Designing an antibody Fv against a four helix bundle protein

The target is a four helix bundle protein: MEKIMKIKSYKDLNIWKRSIVVVKDIYKITKNFPKEEIYGLTSQLRKSAVSIPSNIAEGFARFYNKEYRKFLFISLGSCAELSTQIIIALRLGYLESKEADRLLNKIDEISKMTMSLIKRLNILSND

The starting Fv, numbered sequentially along each chain, is: VH: EVQLVESGGGLIQPGGSLRLSCAASGLTFSSNDMSWVRQAPGKGLEWVSVIADSGSTDYADSVKGRFTISRDNSKNTLYLQMNSLRAEDTAVYYCARGYLIFPSWGQGTLVTVSS VL: DIQMTQSPSSLSASVGDRVTITCQASQDINGFVNWYQQKPGKAPKLLIYDADNLKTGVPSRFSGSGSGTDFTFTISSLQPEDIATYYCQQGEPLPATFGQGTRLEIK

Structure prediction before any mutation:
């Protein structure tokens, strides 16, 4: 009798799920940016946003927790990059402050939860 | 084996101050996040504060602004400075290794805040 | 802050019984729940981390399961030395929060 195998996937991580939503939000808001930004700020925002869940997924696929933590730190770097780019977009008048605040709060929550996962992996390694 | 030994508890009046210490051995202290977790008599566990290996700190809302966590890596010692103590701070205070998972605990030290 | 609600508050069982304690998180915590045993007058002891991982040296009669918001801790065959209060604790975001505890007694 075949047993149902319980597969733990990066797709089940809250940080991955939430970062996918941020990617969607970034693609939506950047549709309203000036066309001259297509290869500038629009491209940079989209790249930074996609990098967050991509590095979470890659880290999860690694066998060793040290490598997993490395990719999670890369995701944190992308969160900071994206936050900075959102602030730039706000200052250039491409975003209203209400929308920028909403996005920055989502990214901040992802960052805090990602750090929590890093700390969880660190404590297990020291055991 | 990891050993954590708390000290500095005692009886103090409301508004007073007290400093707890936790001596650690059996680990690379500087590489470990450290926490304080407390337990009021007959009650459950409450996380109080953490200090990361980086030195960054965080606190429960109930103690923020009154308590200060610190560490001295050269002495393998964790501290909790408790100011403006209140009756609701009465508890056994445990030193624990960890940030969000606590695999090692000390025996605890009792702090009683009473007039 | 994430609230952790344990059930039952207390439990009485006989040696050899299967014991089940549940814990519910106020939001999805990804399976990042830990279980502690605290014997009278002693410090808590970590038994299970991240829902279903048994800490090294913990007897195999202890187990955990669950994901999302609903978690279960099980003792497959209760032993006299298992008299204790058991706590769940969420470990996804700070602040770390504990359930109110379940006091386990032997009949």
């Amino acid at each position: 009798m075949e047993k149902i195998m319980k597969i733990k996937s990066y797709k089940d991580l809250n940080i991955w799920k939430r970062s996918i939503v941020v990617v969607k939000d970034i693609y939506k808001i950047t549709k309203n940016f000036p066309k001259e930004e297509i290869y500038g700020l629009t491209s940079q925002l989209r790249k930074s946003a996609v990098s967050i869940p991509s590095n979470i997924a890659e880290g999860f696929a690694r066998f060793y927790n040290k490598e997993y933590r490395k990719f999670l730190f890369i995701s944190l770097g992308s969160c900071a990059e994206l936050s900075t780019q959102i602030i730039i977009a706000l200052r250039l008048g491409y975003l209203e402050s209400k929308e920028a605040d909403r996005l920055l709060n989502k990214i901040d929550e992802i960052s805090k939860m990602t750090m929590s996962l890093i700390k969880r992996l660190n404590i297990l390694s020291n055991d | 084996e990891v050993q954590l030994v708390e000290s500095g508890g005692g009886l103090i009046q409301p508004g007073g101050s007290l400093r707890l210490s936790c001596a650690a051995s059996g680990l690379t202290f500087s590489s470990n996040d450290m926490s304080w977790v407390r337990q009021a008599p007959g009650k459950g566990l409450e996380w109080v504060s953490v200090i990361a290996d980086s030195g960054s700190t965080d606190y429960a809302d109930s103690v923020k602004g009154r308590f200060t966590i610190s560490r001295d890596n050269s002495k393998n010692t964790l501290y909790l400075q408790m100011n403006s103590l209140r009756a609701e701070d009465t508890a056994v205070y445990y030193c624990a290794r960890g940030y969000l998972i606590f695999p090692s605990w000390g025996q605890g030290t009792l702090v009683t805040v009473s007039s | 802050d994430i609230q952790m609600t344990q059930s039952p508050s207390s439990l009485s069982a006989s040696v050899g019984d299967r014991v089940t304690i549940t814990c519910q998180a106020s939001q999805d915590i990804n399976g990042f729940v830990n279980w502690y045993q605290q014997k009278p007058g002693k410090a808590p002891k970590l038994l299970i981390y991240d829902a279903d991982n048994l800490k090294t040296g913990v007897p195999s009669r202890f187990s955990g399961s669950g994901s999302g918001t609903d978690f279960t801790f099980t003792i497959s065959s209760l032993q006299p030395e298992d008299i204790a209060t058991y706590y769940c604790q969420q470990g996804e975001p700070l602040p770390a929060t504990f359930g109110q505890g379940t006091r386990l007694e032997i009949k």

Every structure and binding effect described here is predicted by computer, not measured.

1. What does light F32->Q / light E92->V do to the starting design? Predicted affinity falls. Light F32 originally rests against target R120, while light E92 hydrogen-bonds to target N14 and S116 and touches M113. The variant cannot be placed reliably on the target, and neither substitution can be blamed alone.

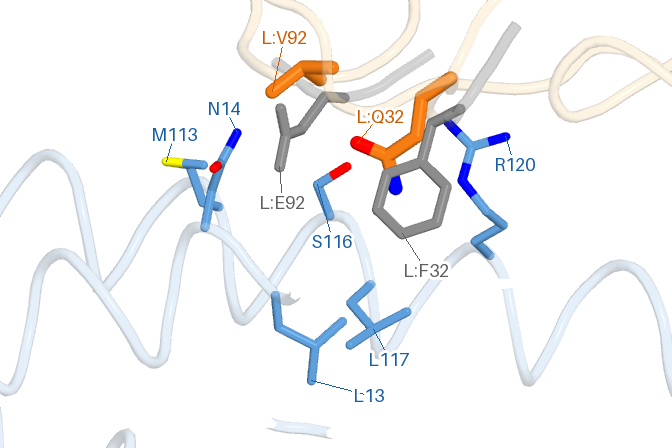
Light F32->Q / light E92->V near target N14, M113 and R120, with old side chains gray, new ones orange and target residues blue. In every panel, a dashed line is a polar contact in that particular model; the text counts only contacts that most of the models share.

2. How about two aspartates, heavy Y99->D / light F32->D? Again predicted affinity falls. The original rings lie against target K119 and R120, respectively. Acids might seem natural partners for these basic residues, but no dependable binding arrangement emerges, suggesting that charge does not replace the lost packing.

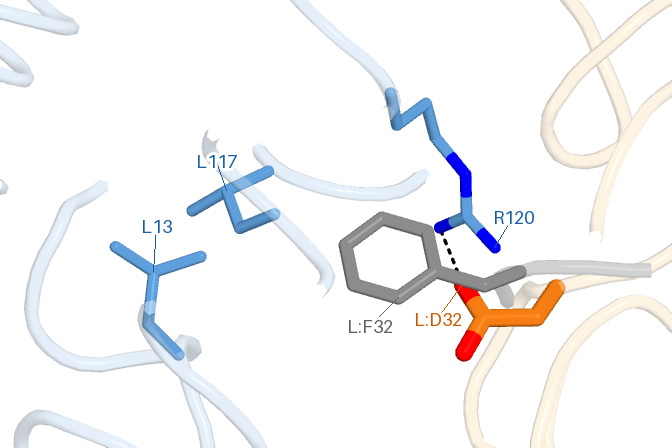
Light F32->D near target L13, L117 and R120.

3. What happens with heavy A52->I / light F32->Y? Predicted affinity falls, and the starting design remains the current lead. Heavy A52 only grazes target K119, while light F32 lies against target R120. Both substitutions add bulk, but without a trustworthy model of the complex, the cause is unclear.

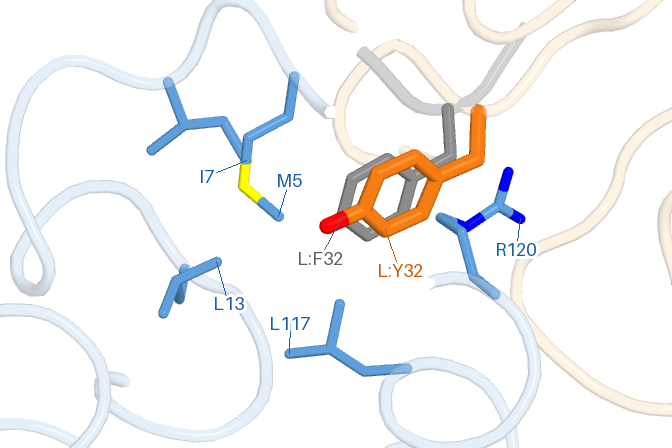
Light F32->Y near target I7, L13, L117 and R120.

4. What does light N30->Y do on its own? It brings a fall in predicted affinity. The asparagine hydrogen-bonds to the target backbone at D12 and N14. The variant has no reliable placement, plausibly because a large ring cannot reproduce the small amide's bonds.

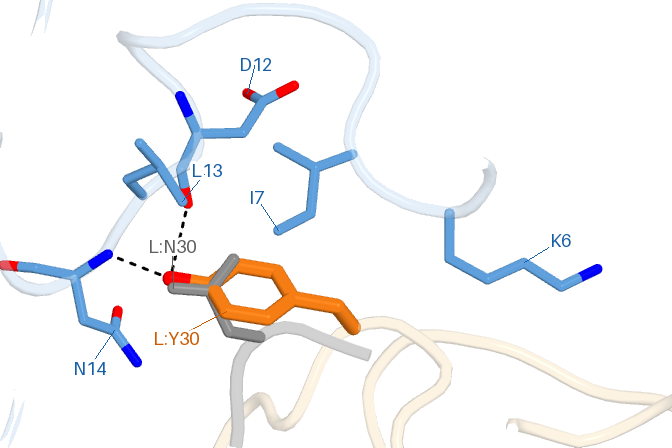
Light N30->Y near target I7, D12 and N14.

5. How does heavy D58->Y / light P93->I fare? Predicted affinity rises sharply, making this the current lead. Heavy 58 has no lasting target contact before or after. Light P93 merely brushes target S116, whereas isoleucine packs against target K112 and M113. That added nonpolar contact is a plausible explanation, though this round does not separate the substitutions.

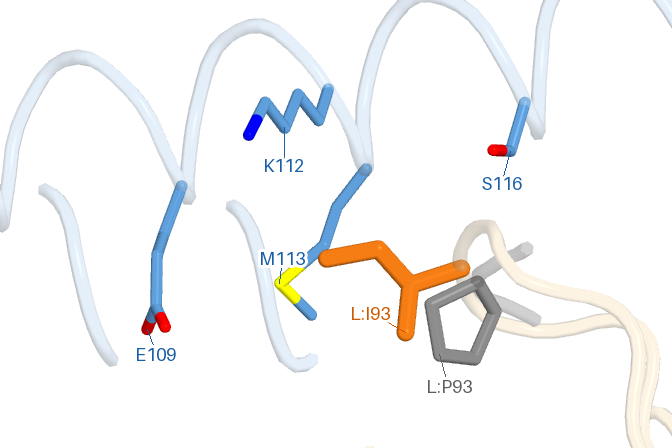
Light P93->I near target E109, K112, M113 and S116.

6. What follows from light F32->E in this background? Predicted affinity falls steeply. In the current lead the ring touches target M5, I7 and R120, and with glutamate no convincing complex forms. The surface probably favors a hydrophobic ring, which can lie against arginine as well as its nonpolar neighbors.

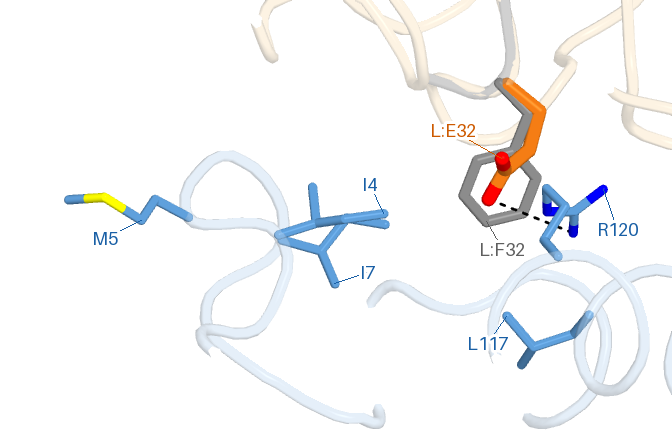
Light F32->E near target M5, I7 and R120.

7. What if a glycine gains a side chain, through light G91->V? Predicted affinity rises, and the substitution is carried forward. Valine keeps the backbone hydrogen bond to target R120 and adds packing against it, which may account for the gain. Elsewhere, heavy Y99 picks up target M115, while light N30 loses its hydrogen bonds to target N14.

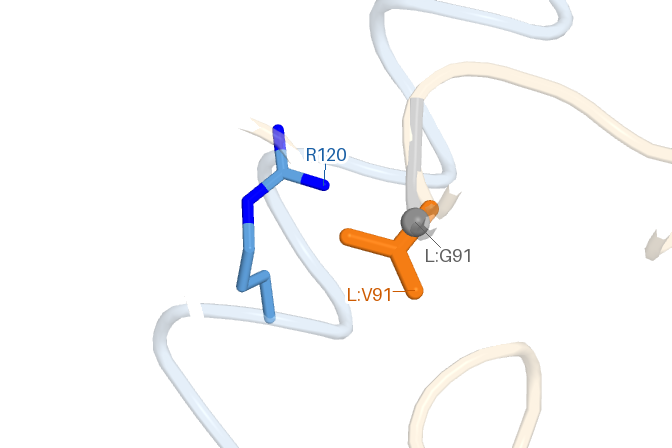
Light G91->V beside target R120.

8. How does the current lead respond to light D50->W? Its predicted affinity falls. The aspartate now scarcely meets target R120, whereas tryptophan reaches target M5, L117, R120 and L124, and light E92 gains a backbone hydrogen bond to target R120. These added contacts do not explain the fall, although losing a negative charge near the arginine might.

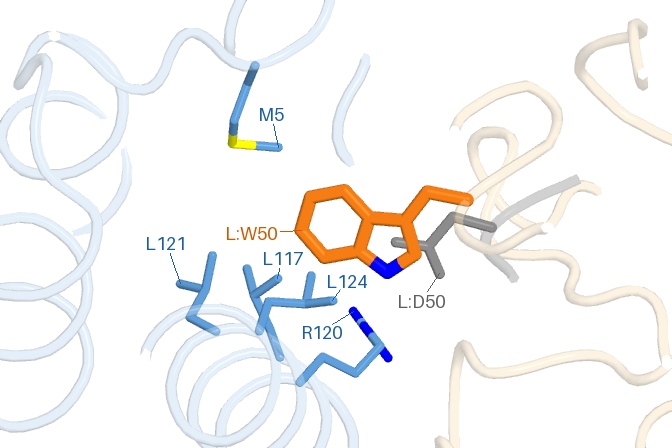
Light D50->W near target M5, L117, R120 and L124.

9. Does light N53->I make a difference? Predicted affinity stays about level, so the asparagine is retained. It hydrogen-bonds to target K6, while isoleucine finds no steady partner. That bond seems to contribute little, as is common when water can supply an equivalent.

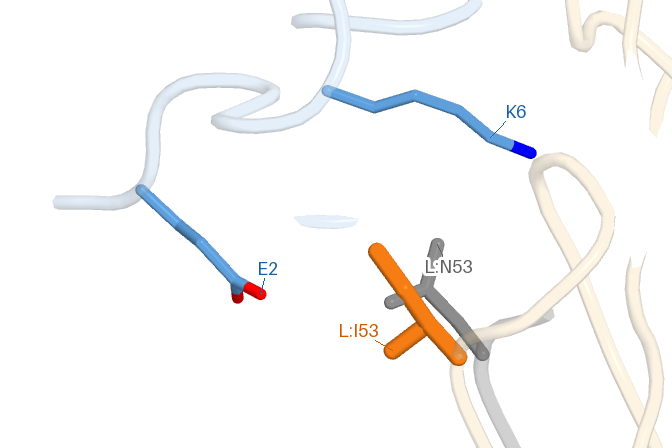
Light N53->I near target E2 and K6.

10. What comes of light N30->H? Predicted affinity falls. Histidine still touches target I7 and also rests on D12, but the hydrogen bond to the D12 backbone disappears, and heavy Y99 loses contact with target S116. Together with round 4, this suggests that the amide's bonding geometry matters more than added surface.

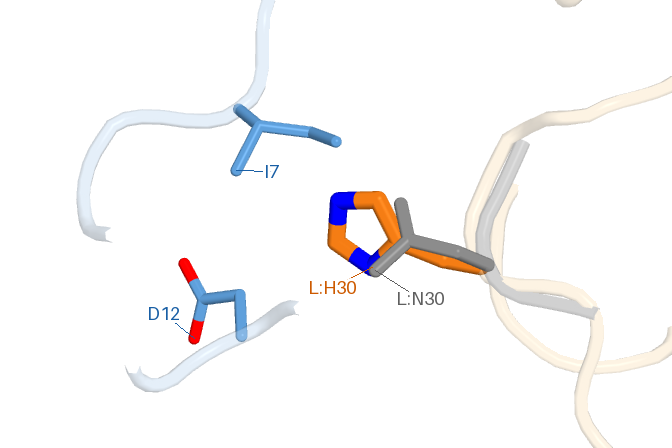
Light N30->H beside target I7 and D12.

11. What if light I93->P restores the starting residue? There is a large fall in predicted affinity. Isoleucine lies across target E109, K112 and M113, and with proline the complex can no longer be modelled with confidence. Because heavy Y58 stays in place, this round isolates light I93 as an important contributor, probably through its packing on the helix.

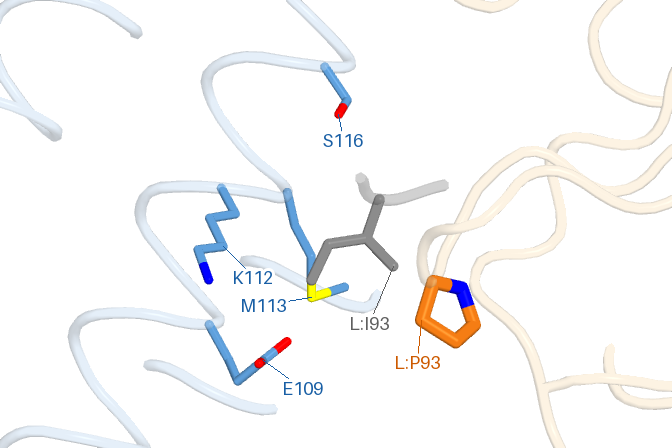
Light I93->P near target E109, K112 and M113.

12. Where does light F32->Y / light I93->E take the design? Predicted affinity falls sharply. Tyrosine keeps contact with target I7 and R120 but loses L13. Glutamate still touches target M113, but gives up packing on E109 and K112 and puts its charge near the acidic E109. Repulsion is a likely factor, though either substitution could contribute.

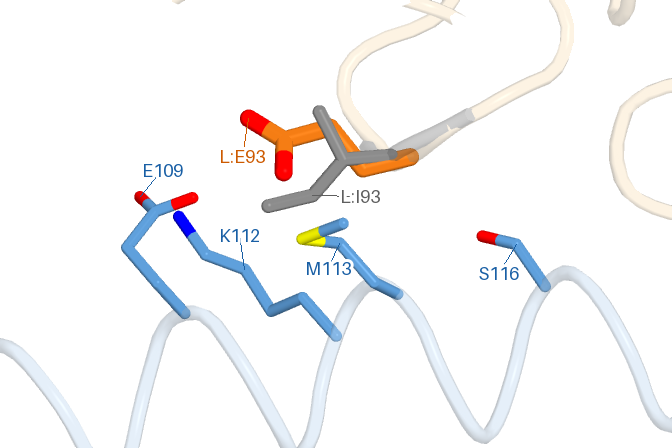
Light I93->E near target E109, K112 and M113.

13. What is the effect of heavy L100->V / light E92->Q? Predicted affinity rises, and both enter the current lead. Valine retains leucine's contact with target S116 and adds R120. Glutamine preserves the hydrogen bond to target N14 and the packing on M113 while shedding a charge. Light Q27 also gains a hydrogen bond to target R18, and light N30 gains contact with target L13 and a bond to the N14 backbone. The benefit may be spread across these adjustments.

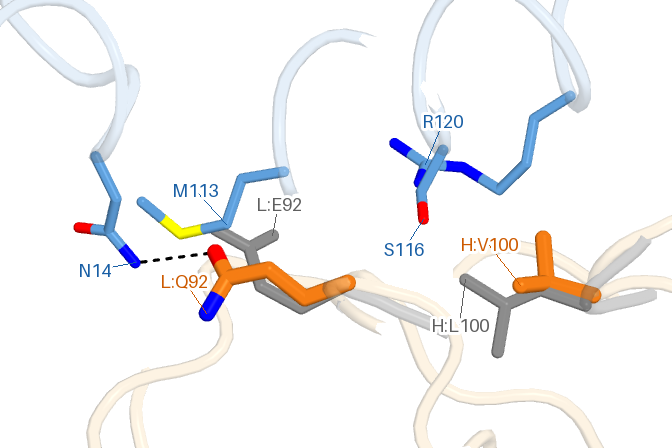
Heavy L100->V / light E92->Q near target N14, M113, S116 and R120.

14. How does light N30->S / light L94->H compare? Here predicted affinity falls. Serine keeps the bond to the backbone of target D12 but loses asparagine's contacts with I7, L13 and N14. Histidine makes a backbone hydrogen bond to target S116, which leucine hardly reached. Meanwhile, light F32 gains target L13 and heavy Y99 loses target S116. The shorter serine may give up more than is recovered elsewhere.

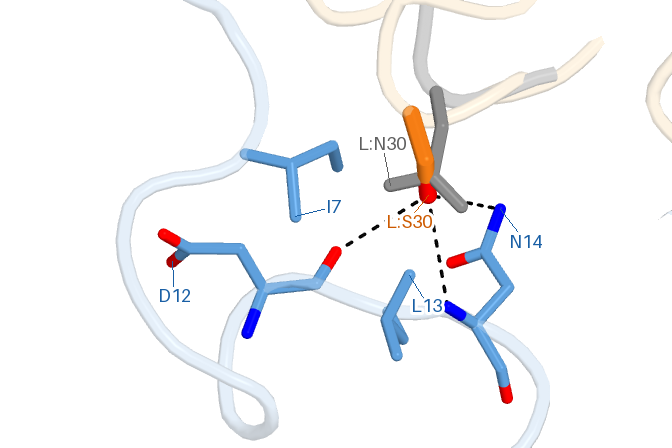
Light N30->S near target I7, D12, L13 and N14.

15. What about heavy S31->A / light Q27->E? Predicted affinity is essentially unchanged, and neither is kept. Heavy 31 loses a glancing contact with target N122, while light 27 turns its hydrogen bond with target R18 into a salt bridge. Light D52 gains contact with target K6, but heavy R97 loses its salt bridge to target D127, so gains and losses may cancel.

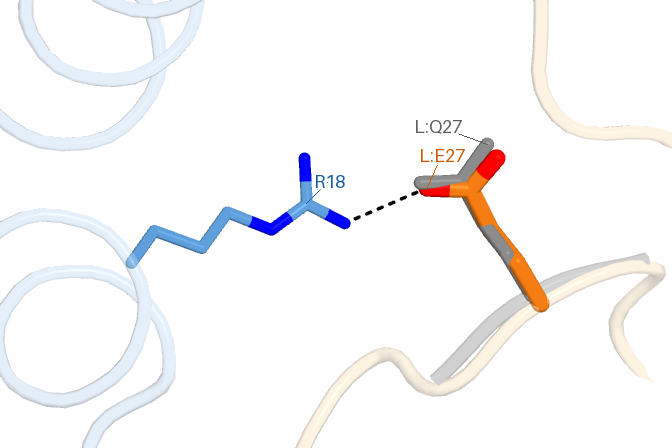
Light Q27->E beside target R18.

16. What results from heavy Y99->W / light Y49->S? Predicted affinity falls a long way. Heavy Y99 lies against target M115, S116 and K119, and the framework residue light Y49 covers target L124. The variant sits differently on the target: tryptophan bonds to N14 and touches R18 and V21, while serine has no steady contact. One or both tyrosines probably help hold the original orientation.

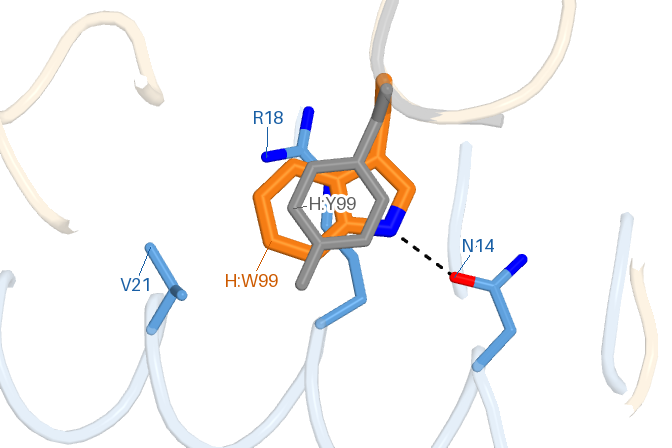
Heavy Y99->W near target N14, R18 and V21, with the old binder overlaid on the new pose.

17. What happens when light V91->G undoes round 7? Predicted affinity rises, and glycine is kept. Valine by now only packs against target R120, and glycine restores the backbone hydrogen bond. Light F32 gains target L117, while heavy R97 loses contact with target I123 and light Q92 loses its bond to target N14. Since each direction has improved the prediction, the preference here probably depends on the neighbors, which changed in round 13.

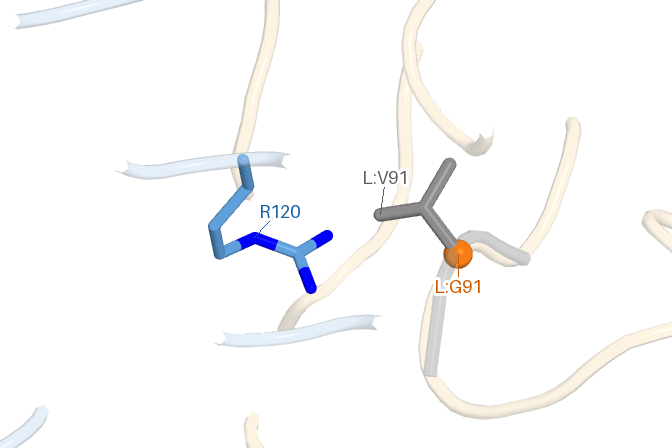
Light V91->G beside target R120.

The best design overall comes from round 17: VH: EVQLVESGGGLIQPGGSLRLSCAASGLTFSSNDMSWVRQAPGKGLEWVSVIADSGSTYYADSVKGRFTISRDNSKNTLYLQMNSLRAEDTAVYYCARGYVIFPSWGQGTLVTVSS VL: DIQMTQSPSSLSASVGDRVTITCQASQDINGFVNWYQQKPGKAPKLLIYDADNLKTGVPSRFSGSGSGTDFTFTISSLQPEDIATYYCQQGQILPATFGQGTRLEIK

It carries heavy D58->Y / heavy L100->V / light E92->Q / light P93->I. Its predicted affinity is far above that of the start, and its interface is modelled with confidence.

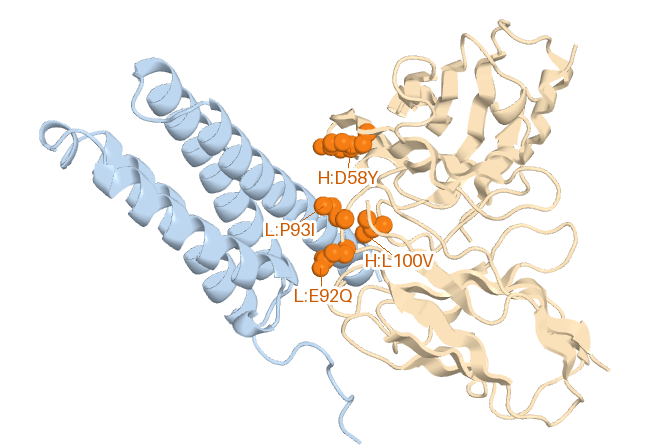
The whole final complex, with the target pale blue, the binder pale orange and side chains that differ from the start as orange spheres.

The predictions favor a binder that meets target K119 and R120 with both charge and packing. Heavy D33 and D53 form salt bridges with target K119, while heavy Y99 lies alongside it. Target R120 takes a salt bridge from light D50, a backbone hydrogen bond from light G91, and nonpolar contact from light F32 and heavy V100 and I101. Further along, heavy I101 and P103 cover target I123, and light Y49 covers target L124.

The clearest preferences are hydrophobic isoleucine at light 93 against target E109, K112 and M113, phenylalanine at light 32 against target I7, L117 and R120, and asparagine at light 30 for the target backbone at D12 and N14. The predictions disfavor proline at light 93, glutamate at light 32, rings at light 30 and tryptophan at light 50. Paired substitutions also caution against placing an acid near target E109, or replacing heavy Y99 and light Y49 together.